Reshaping a minibinder against an iron transport substrate-binding protein

The surface this binder covers is a patchwork of helices and loops, where aromatic and aliphatic side chains lie among charged groups and exposed backbone. It belongs to an iron complex transport system substrate-binding protein from Alphaproteobacteria.

Target sequence: MPLLRTVSVLFSLALVLNWDPAIAEEAPQRVVSVNLCTDQLAMLLAKPGQLISVSHLAADETISLMSADANRLMLNHGLAEEIFRMDPDLVVAGKYTDRATINLLKRLGKPVEEFDPATSFEDIAANTKRMGTLLGNGDAAERLIAQMRVEVSKLSLEYQQNRPVLGSFGTNSYTSGAGTLENDIVGKAGFRHLGDEIGIAGTTRLPLEALVLANPDYVMIWDRHSTNPSRSAAVLTHPALDARFGEDRKISADSRYWICGTPLTAGAIQRLQDAVRGKPAG

Starting binder, 70 residues in three helices: SDSDDYHEIYFFQQQIAGMIKSVKSPESRKKAEEAAKEMIEEFRKNRGKSDSNGFFDKMLKKFVDYIEKL

Modelled complex:
């Protein structure tokens, strides 16, 4: 019996047995997120044990909606050496995450998936679906998107009174208009958005005098320095702002719903509607 | 605190994202994206100096002025 025939059979069997469906179809098992917005998407969609680390920002209750969940995970500072030592099989990050960190992780052979900021509920749905696909949990992503869409639709239908004008006003007199997540939330909450109606696209300065003259029904105040006073925030306490807009016409927003577009952002609609319902008719 | 500085950076990212999507030319949108990456990197390098003479406000103003010229 030729020894060559037995070796050929064993070699063929080894090749067949060496098919690894994990390479073709296995979900990642050691996921690291390094961005506040991907941290929350990944925590919403990861299977038990799949997400091993999120950025330390996810544990900060002043900017994260998921700080309790984040505190059950290893927290990272987004440093390439730190993340490489965790031996991830997937890193999820933002488009604007530190370029040196991202480029080094890629050069070291780590898969990195980068996400754009969400500027609408459609973008939120797309990012949620993409994260679900990356994590091998597409069914959970579709359920979460469907739940978000039902919540948004229900809240939009319930608010059908006069559509008051709402303008935003932030540090350095910045306001937003068309193409922003704020524009989509405000519109779905049943408001006319001042920035959109005056032709603002994205973010720009609106001088305080122009805001006062435009006289929106409500002003939503954005204080970027929520705990520390700054020169850029001084406009938010200007006497001309208080002279035109009393407490009944000012709304404080919870930035945790707004700075990262996630399915949890639907809660911003109800919070905005509730803030107006709690005010006397003007 | 460190969270306040990162809150400011994430807030800026959200505000500029809609602007970049409103830039109609694909070539101009690519330029806007590259400028945004550089601005955010400068914000990170100046973390812990967030109150130093309005550096962040100047950088954001430069970005807005740049976008308006595209």
């Amino acid at each position: 019996m030729p020894l060559l025939r037995t070796v050929s059979v064993l070699f063929s069997l080894a090749l067949v047995l060496n098919w690894d469906p994990a390479i073709a179809e296995e979900a990642p098992q050691r996921v690291v997120s390094v961005n506040l917005c991907t941290d929350q998407l990944a925590m919403l969609l990861a299977k038990p044990g799949q997400l091993i680390s999120v950025s330390h920002l996810a544990a900060d209750e002043t900017i994260s909606l998921m700080s309790a969940d984040a505190n059950r995970l290893m927290l990272n500072h987004g440093l390439a050496e730190e993340i490489f030592r965790m031996d991830p099989d997937l890193v999820v990050a933002g488009k604007y995450t530190d370029r040196a960190t991202i480029n080094l992780l890629k050069r070291l052979g780590k898969p990195v998936e980068e996400f754009d900021p969400a500027t609408s509920f459609e973008d939120i749905a797309a990012n949620t679906k993409r994260m679900g696909t990356l994590l091998g949990n597409g069914d959970a992503a579709e359920r979460l998107i469907a739940q978000m869409r039902v919540e948004v639709s229900k809240l939009s239908l319930e608010y059908q009174q006069n559509r008051p004008v709402l303008g935003s006003f932030g540090t350095n007199s910045y306001t937003s208009g068309a193409g922003t997540l704020e524009n989509d939330i405000v519109g779905k909450a049943g408001f006319r958005h001042l920035g959109d109606e005056i032709g603002i696209a994205g973010t720009t300065r609106l001088p305080l005098e122009a805001l006062v003259l435009a006289n929106p029904d409500y002003v939503m105040i954005w204080d970027r320095h929520s705990t520390n006073p700054s020169r850029s925030a001084a406009v938010l306490t200007h006497p001309a702002l208080d002279a035109r807009f009393g407490e009944d016409r000012k709304i404080s927003a919870d930035s945790r719903y707004w700075i990262c577009g996630t399915p949890l952002t639907a809660g911003a609609i109800q919070r905005l509607q509730d803030a107006v319902r709690g005010k006397p008719a003007g | 605190s460190d969270s306040d500085d990162y809150h400011e950076i994430y807030f800026f990212q959200q505000q500029i994202a809609g602007m970049i999507k409103s830039v109609k030319s694909p070539e101009s949108r690519k330029k806007a994206e590259e400028a945004a990456k550089e601005m955010i990197e400068e914000f990170r390098k100046n973390r812990g100096k967030s109150d130093s003479n309005g550096f962040f406000d100047k950088m954001l103003k430069k970005f807005v002025d740049y976008i308006e010229k595209l």

All structures here are computed, and every outcome is a prediction drawn from the modelled interface rather than a measurement. Each step makes one or more swaps in the template, meaning the best design so far.

1. Is it true that Phe12→Leu + Ala36→Leu weakens binding? Result: Yes, predicted binding is far weaker, and the template stays. In binder helix 1, position 12 loses its light touch on target Arg224, while the new leucine in helix 2 rests against target Tyr96 as alanine does. Hydrogen bonds from binder Gln15 and Arg44 disappear, but neither swap can be blamed alone.

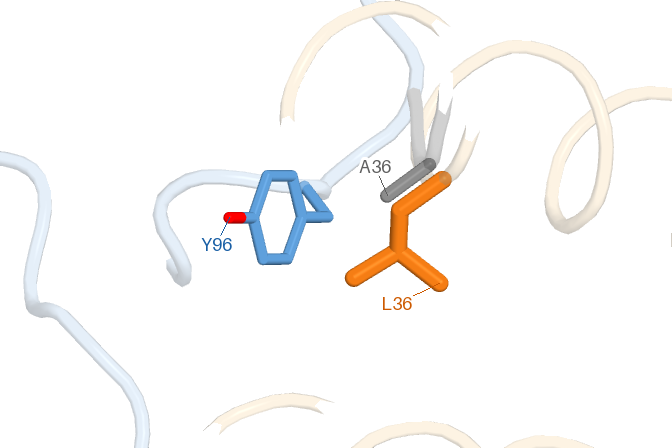
Ala36→Leu beside target Tyr96, with the old side chain gray, the new one orange and the target's residues blue. Each close-up shows one of several predicted models, with close polar atoms joined by dashes; only those that persist from model to model count as bonds in the text.

2. Which binds more tightly, the Ile20→Val variant or the template? Result: Neither; they are predicted to be equivalent, so the swap is dropped. Both side chains only graze target Tyr96 from helix 1, which suggests that isoleucine's extra carbon adds little.

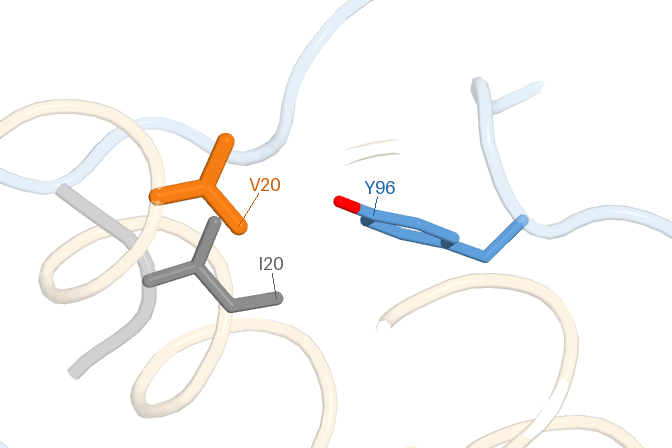
Ile20→Val beside target Tyr96.

3. Does His7→Arg + Lys37→Gln bring a gain in affinity? Result: Yes, predicted affinity improves, and both swaps enter the template. In helix 1, histidine simply lies against target Ile63. The longer arginine keeps that contact, reaches target Ile259 and hydrogen bonds to Thr62 and Ser255. In helix 2, glutamine stays against target Tyr96 while removing a positive charge beside target Arg99. Either change could contribute.

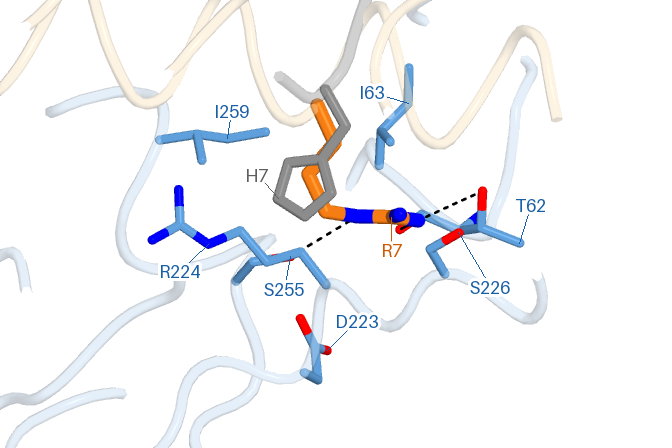
His7→Arg among target residues including Thr62, Ile63, Ser255 and Ile259.

4. How does Asn53→Ala affect recognition of the target? Result: Modelled recognition improves, and the swap is carried forward. The asparagine in helix 3 has no stable partner on the target, and alanine only brushes target Ser230 and Ser232. These contacts hardly explain the gain; alanine's greater preference for helices may play a part.

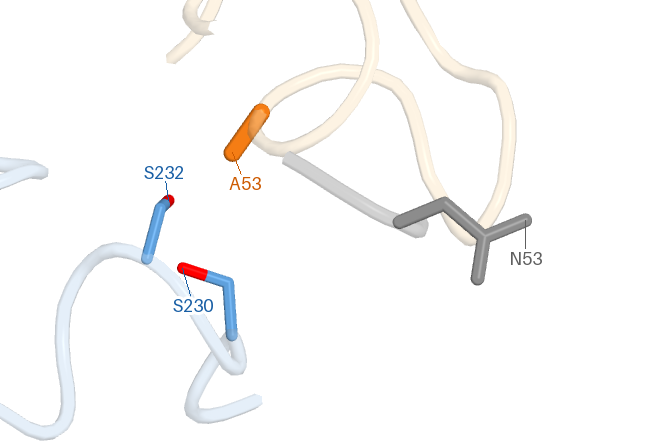
Asn53→Ala near target Ser230 and Ser232, with the old binder laid onto the new pose.

5. Does Ala36→Gly improve the fit at the interface? Result: No, computed binding is essentially unchanged, and the template keeps alanine. Without the methyl group, helix 2 has less contact with target Tyr96. New hydrogen bonds from binder Gln15 and Gln37 may offset that loss.

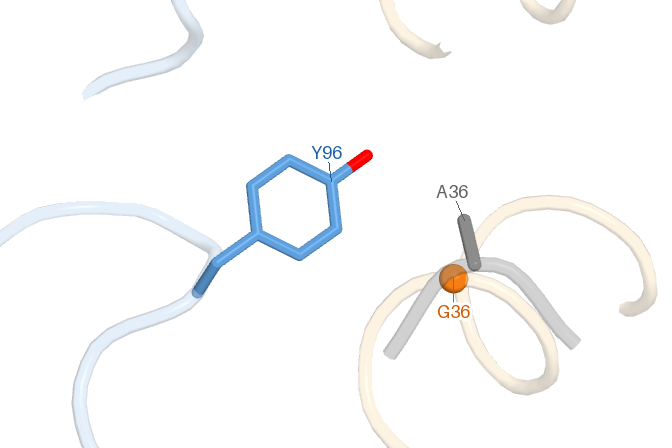
Ala36→Gly next to target Tyr96.

6. Would a colleague be right to expect poorer binding from Asp2→Glu + Leu60→Met? Result: No, predicted binding is comparable, and the template stands. Near the start of helix 1, glutamate just reaches target His56, where aspartate has no lasting contact. In helix 3, methionine takes over leucine's place against target Tyr174, apparently an even trade of nonpolar side chains.

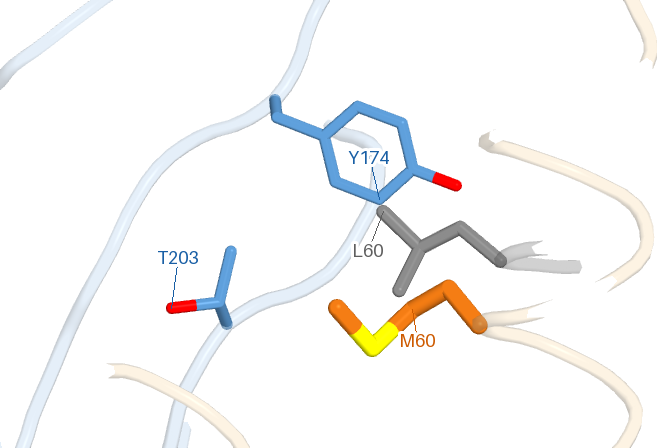
Leu60→Met with target Tyr174 and Thr203.

7. Between Met19→Tyr and the template, which holds the target more tightly? Result: The template is predicted to, so it stays. Methionine in helix 1 lies against target Gly202, and tyrosine extends that contact to Ala201. The added contact does not explain the decline, though a rigid ring may sit awkwardly on this loop.

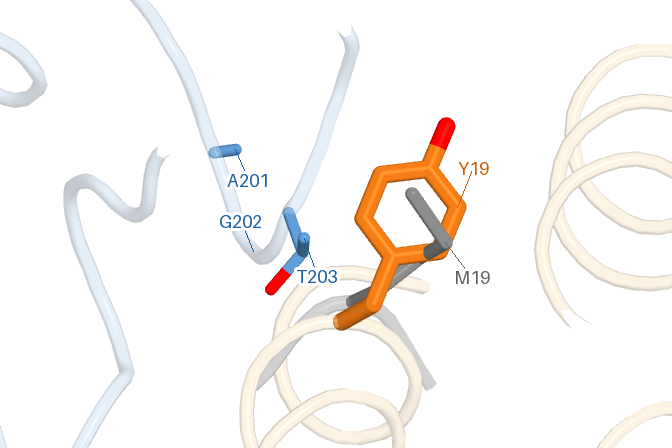
Met19→Tyr by target Ala201, Gly202 and Thr203.

8. Does Glu8→Asp + Leu60→Ala raise affinity? Result: No, predicted affinity is about the same, and neither swap is kept. The shorter acid in helix 1 preserves the salt bridge to target Arg224. Alanine gives up most of the contact with target Tyr174, which hints that bulk at binder position 60 is dispensable.

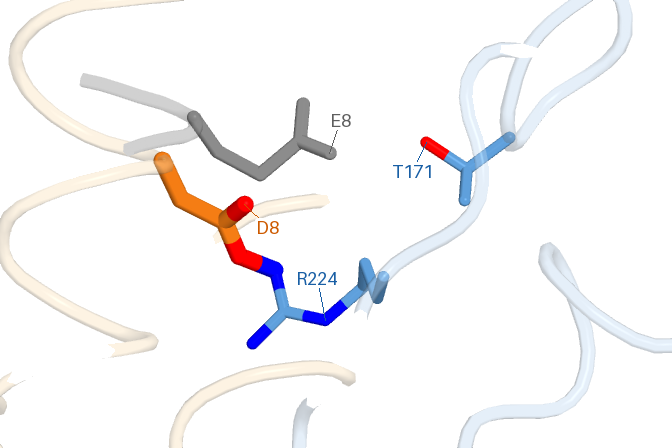
Glu8→Asp with target Thr171 and Arg224.

9. What does Asp4→Glu do to recognition? Result: It looks essentially the same in the model, so the template is unchanged. Aspartate in helix 1 only skims the nearby target loop, whereas glutamate reaches far enough to lie against its His225 and hydrogen bond to Thr227. Binder Arg7 meanwhile loses hydrogen bonds to the side chains of target Thr62 and Ser255, perhaps cancelling the benefit.

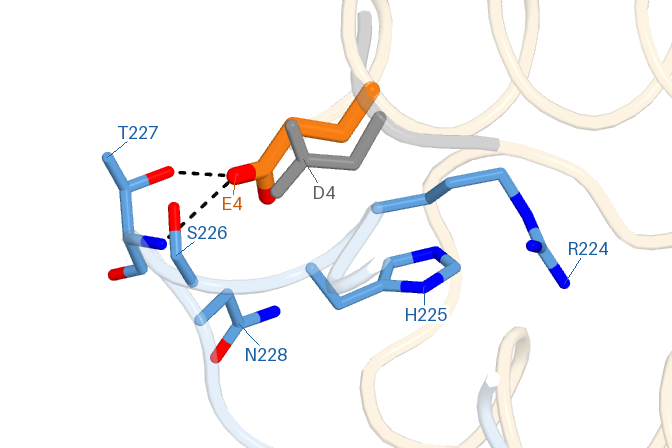
Asp4→Glu along the target stretch from Arg224 to Asn228.

10. Does Gly18→Asn + Gln37→His make the surfaces more complementary? Result: No, predicted binding worsens, and both swaps are dropped. Asparagine in helix 1 meets target Thr180 and forms a backbone hydrogen bond with Thr203. Histidine trades glutamine's bonds to the backbone of target Tyr96 and Thr97 for one to Arg99. Binder Lys21 also loses its salt bridge to target Asp123, so the new contacts may cost more than they return.

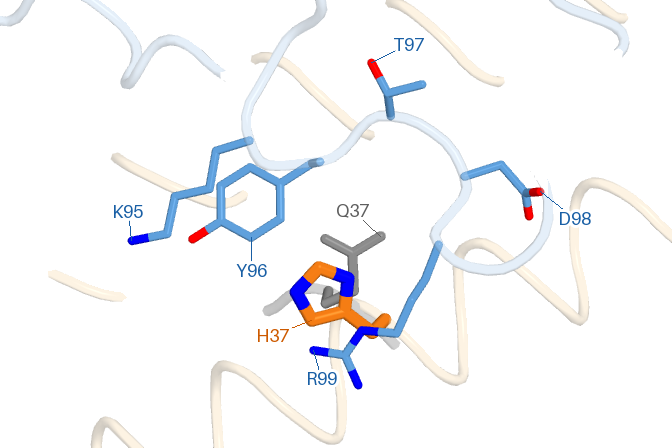
Gln37→His beside the target stretch from Lys95 to Arg99.

11. Is it fair to expect weaker binding from Gln15→Ser + Glu33→Leu? Result: Yes, computed binding is much weaker, and the template stays. Serine in helix 1 bonds to the backbone of target Thr203 in place of glutamine's bond to Ser176. Leucine in helix 2 cannot keep glutamate's salt bridge to target Lys95. The binder shifts on the target, and either swap could be responsible.

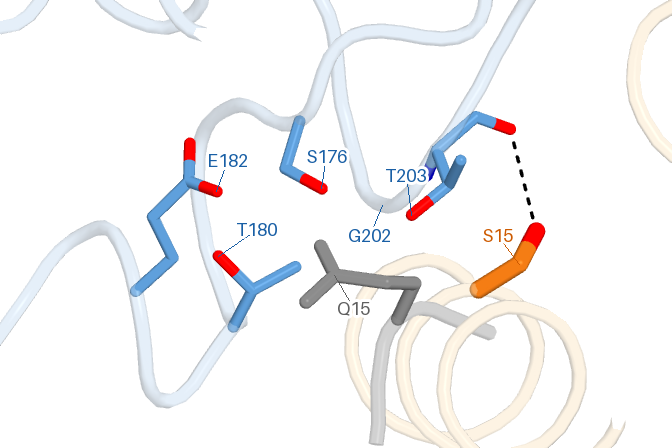
Gln15→Ser among target residues including Ser176, Thr180 and Thr203.

12. Set Ala17→Pro + Asp57→Val against the template: which binds better? Result: The template, by a wide predicted margin, so it is retained. Proline presses closer to target Pro117, but lacks a backbone NH and may distort helix 1. In helix 3, valine forfeits aspartate's contact with target Asn172 and its salt bridge to Arg205. The binder moves, and its Ser3 and Arg7 lose hydrogen bonds.

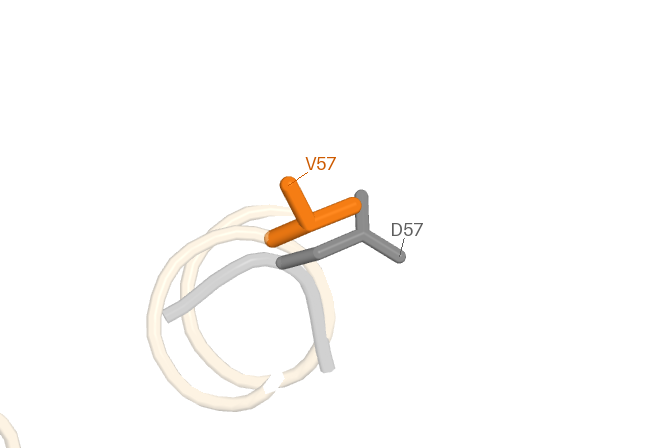
Asp57→Val with the old binder laid onto the new pose and no target residue close enough to draw.

13. Is Gln13→Glu + Ala53→Val an affinity-raising pair? Result: No, it reduces predicted affinity and is set aside. Position 13 in helix 1 still lies against target Tyr96, and valine gains contact with target Asn172, while binder Glu8 loses its close fit against Arg224. The cause is unclear: a charge beside the aromatic ring and a beta-branched residue in a helix could each carry a cost.

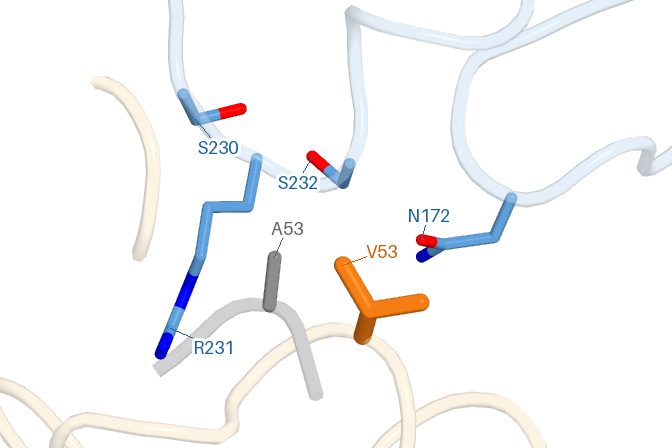
Ala53→Val near target Asn172, Ser230, Arg231 and Ser232.

14. How well does the binder recognise the target after Arg7→Ala? Result: Predicted recognition suffers greatly, and arginine stays. Alanine scarcely reaches target Ile63, and loses both the hydrogen bonds to Thr62 and Ser255 and the contact with Ile259. Because this swap comes alone, it is good evidence that arginine's reach and polar tip support the modelled interface.

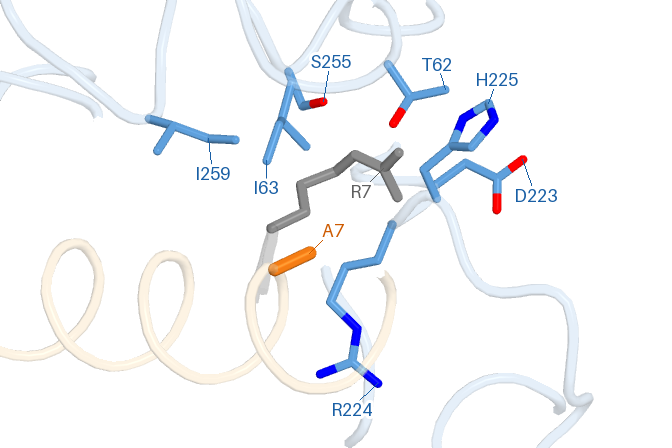
Arg7→Ala amid target residues including Thr62, Ile63, Ser255 and Ile259.

15. Does Met19→Asn + Lys61→Asp improve complementarity? Result: Yes, predicted binding improves, and the pair joins the template. Asparagine stays against target Gly202 and adds hydrogen bonds to the backbone of Ala201 and Thr203, as suits an amide facing an exposed loop. In helix 3, lysine only grazes target Tyr174, whereas aspartate hydrogen bonds to Asn172 and Tyr174 and forms a salt bridge with Arg205. The shares of the two swaps cannot be separated.

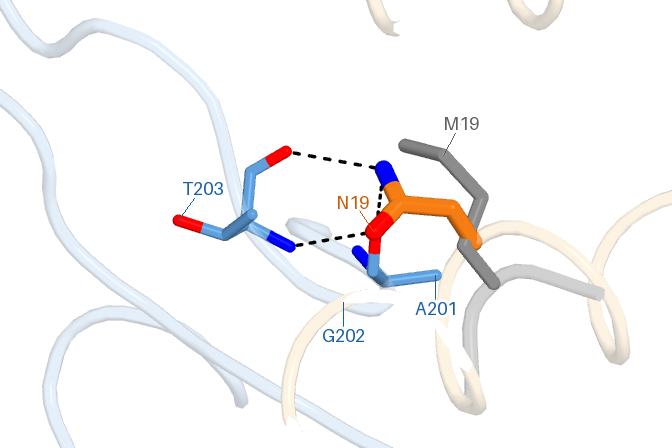
Met19→Asn by target Ala201, Gly202 and Thr203.

16. Is it true that the Glu33→Leu + Glu41→Asp variant binds more poorly? Result: Yes, far more poorly in the prediction, so the template holds. In helix 2, aspartate withdraws a negative charge from beside target Asp98, but leucine removes the salt bridge to target Lys95, and the binder shifts. Step 11 shares this leucine and a similar outcome, which points to the salt bridge, although neither step isolates it.

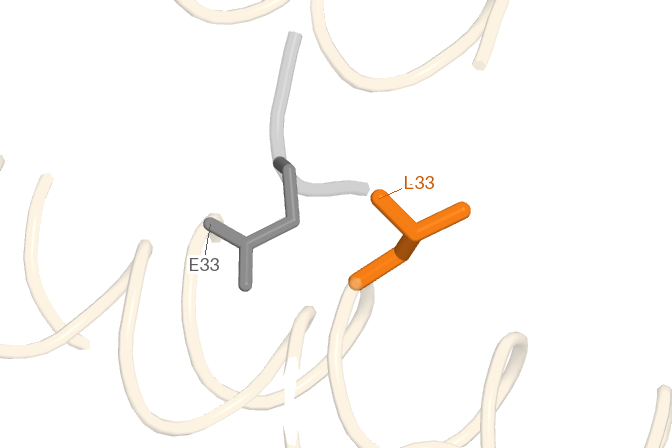
Glu33→Leu with the old binder laid onto the new pose and no target residue near enough to draw.

17. Which is the tighter binder, Tyr10→Lys + Ala36→Val or the template? Result: The template is predicted to be far tighter, and it remains. Tyrosine in helix 1 nestles against target Asn35, Leu36, Cys37 and Leu57 and hydrogen bonds to the Leu36 backbone. Lysine touches only target Leu36 and Ile259, bringing a charge to nonpolar neighbours. Valine keeps alanine's contact with target Tyr96. Losing the ring is a plausible cause, but added bulk at binder position 36, also present in step 1, may contribute.

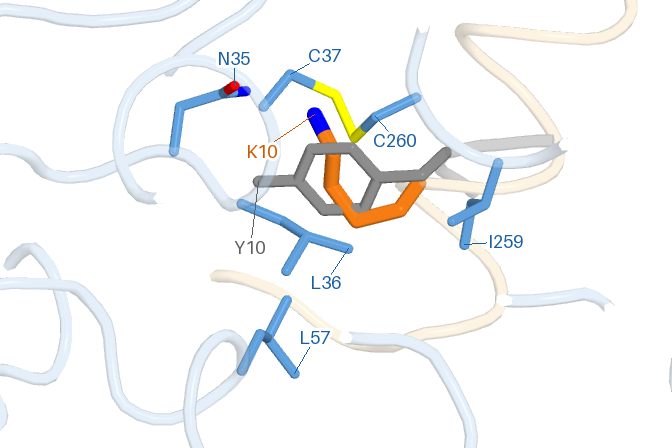
Tyr10→Lys among target Asn35, Leu36, Cys37, Leu57, Ile259 and Cys260.

The best design overall comes from step 15 and carries His7→Arg + Met19→Asn + Lys37→Gln + Asn53→Ala + Lys61→Asp. It is predicted to bind far better than the starting design, and its interface is modelled with confidence.

Final sequence: SDSDDYREIYFFQQQIAGNIKSVKSPESRKKAEEAAQEMIEEFRKNRGKSDSAGFFDKMLDKFVDYIEKL

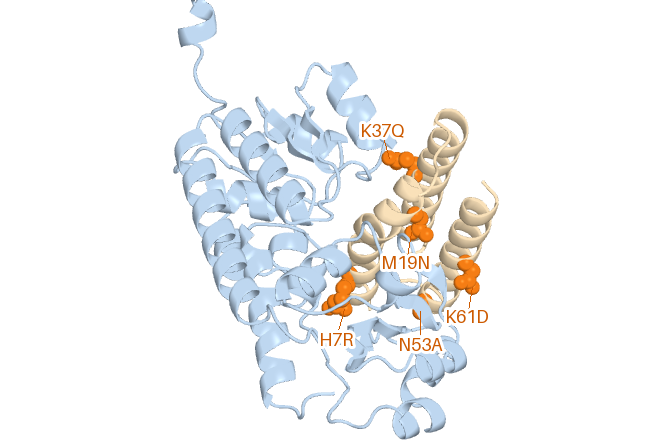
The whole final complex, with the target pale blue, the binder pale orange and the side chains that differ from the start as orange spheres.

What does this target want from a binder? In helix 1, the predictions most clearly favor arginine at position 7, long enough to lie across target Ile63 and Ile259 while bonding to Thr62 and Ser255. Paired swaps give less direct support for tyrosine at binder position 10 and a small amide at 19, facing the target backbone around Gly202. They also favor acids at binder positions 33, 57 and 61, opposite the target's lysine and arginines, and neutral glutamine at 37 near target Arg99. Alanine is preferred at binder position 53, while 2, 4, 8, 20 and 60 tolerate the changes tried.

The predictions disfavor cutting binder Arg7 back to alanine or placing tyrosine at 19. With less certainty about the individual swaps, they also argue against replacing salt-bridging acids with nonpolar residues, enlarging position 36, or putting proline within helix 1.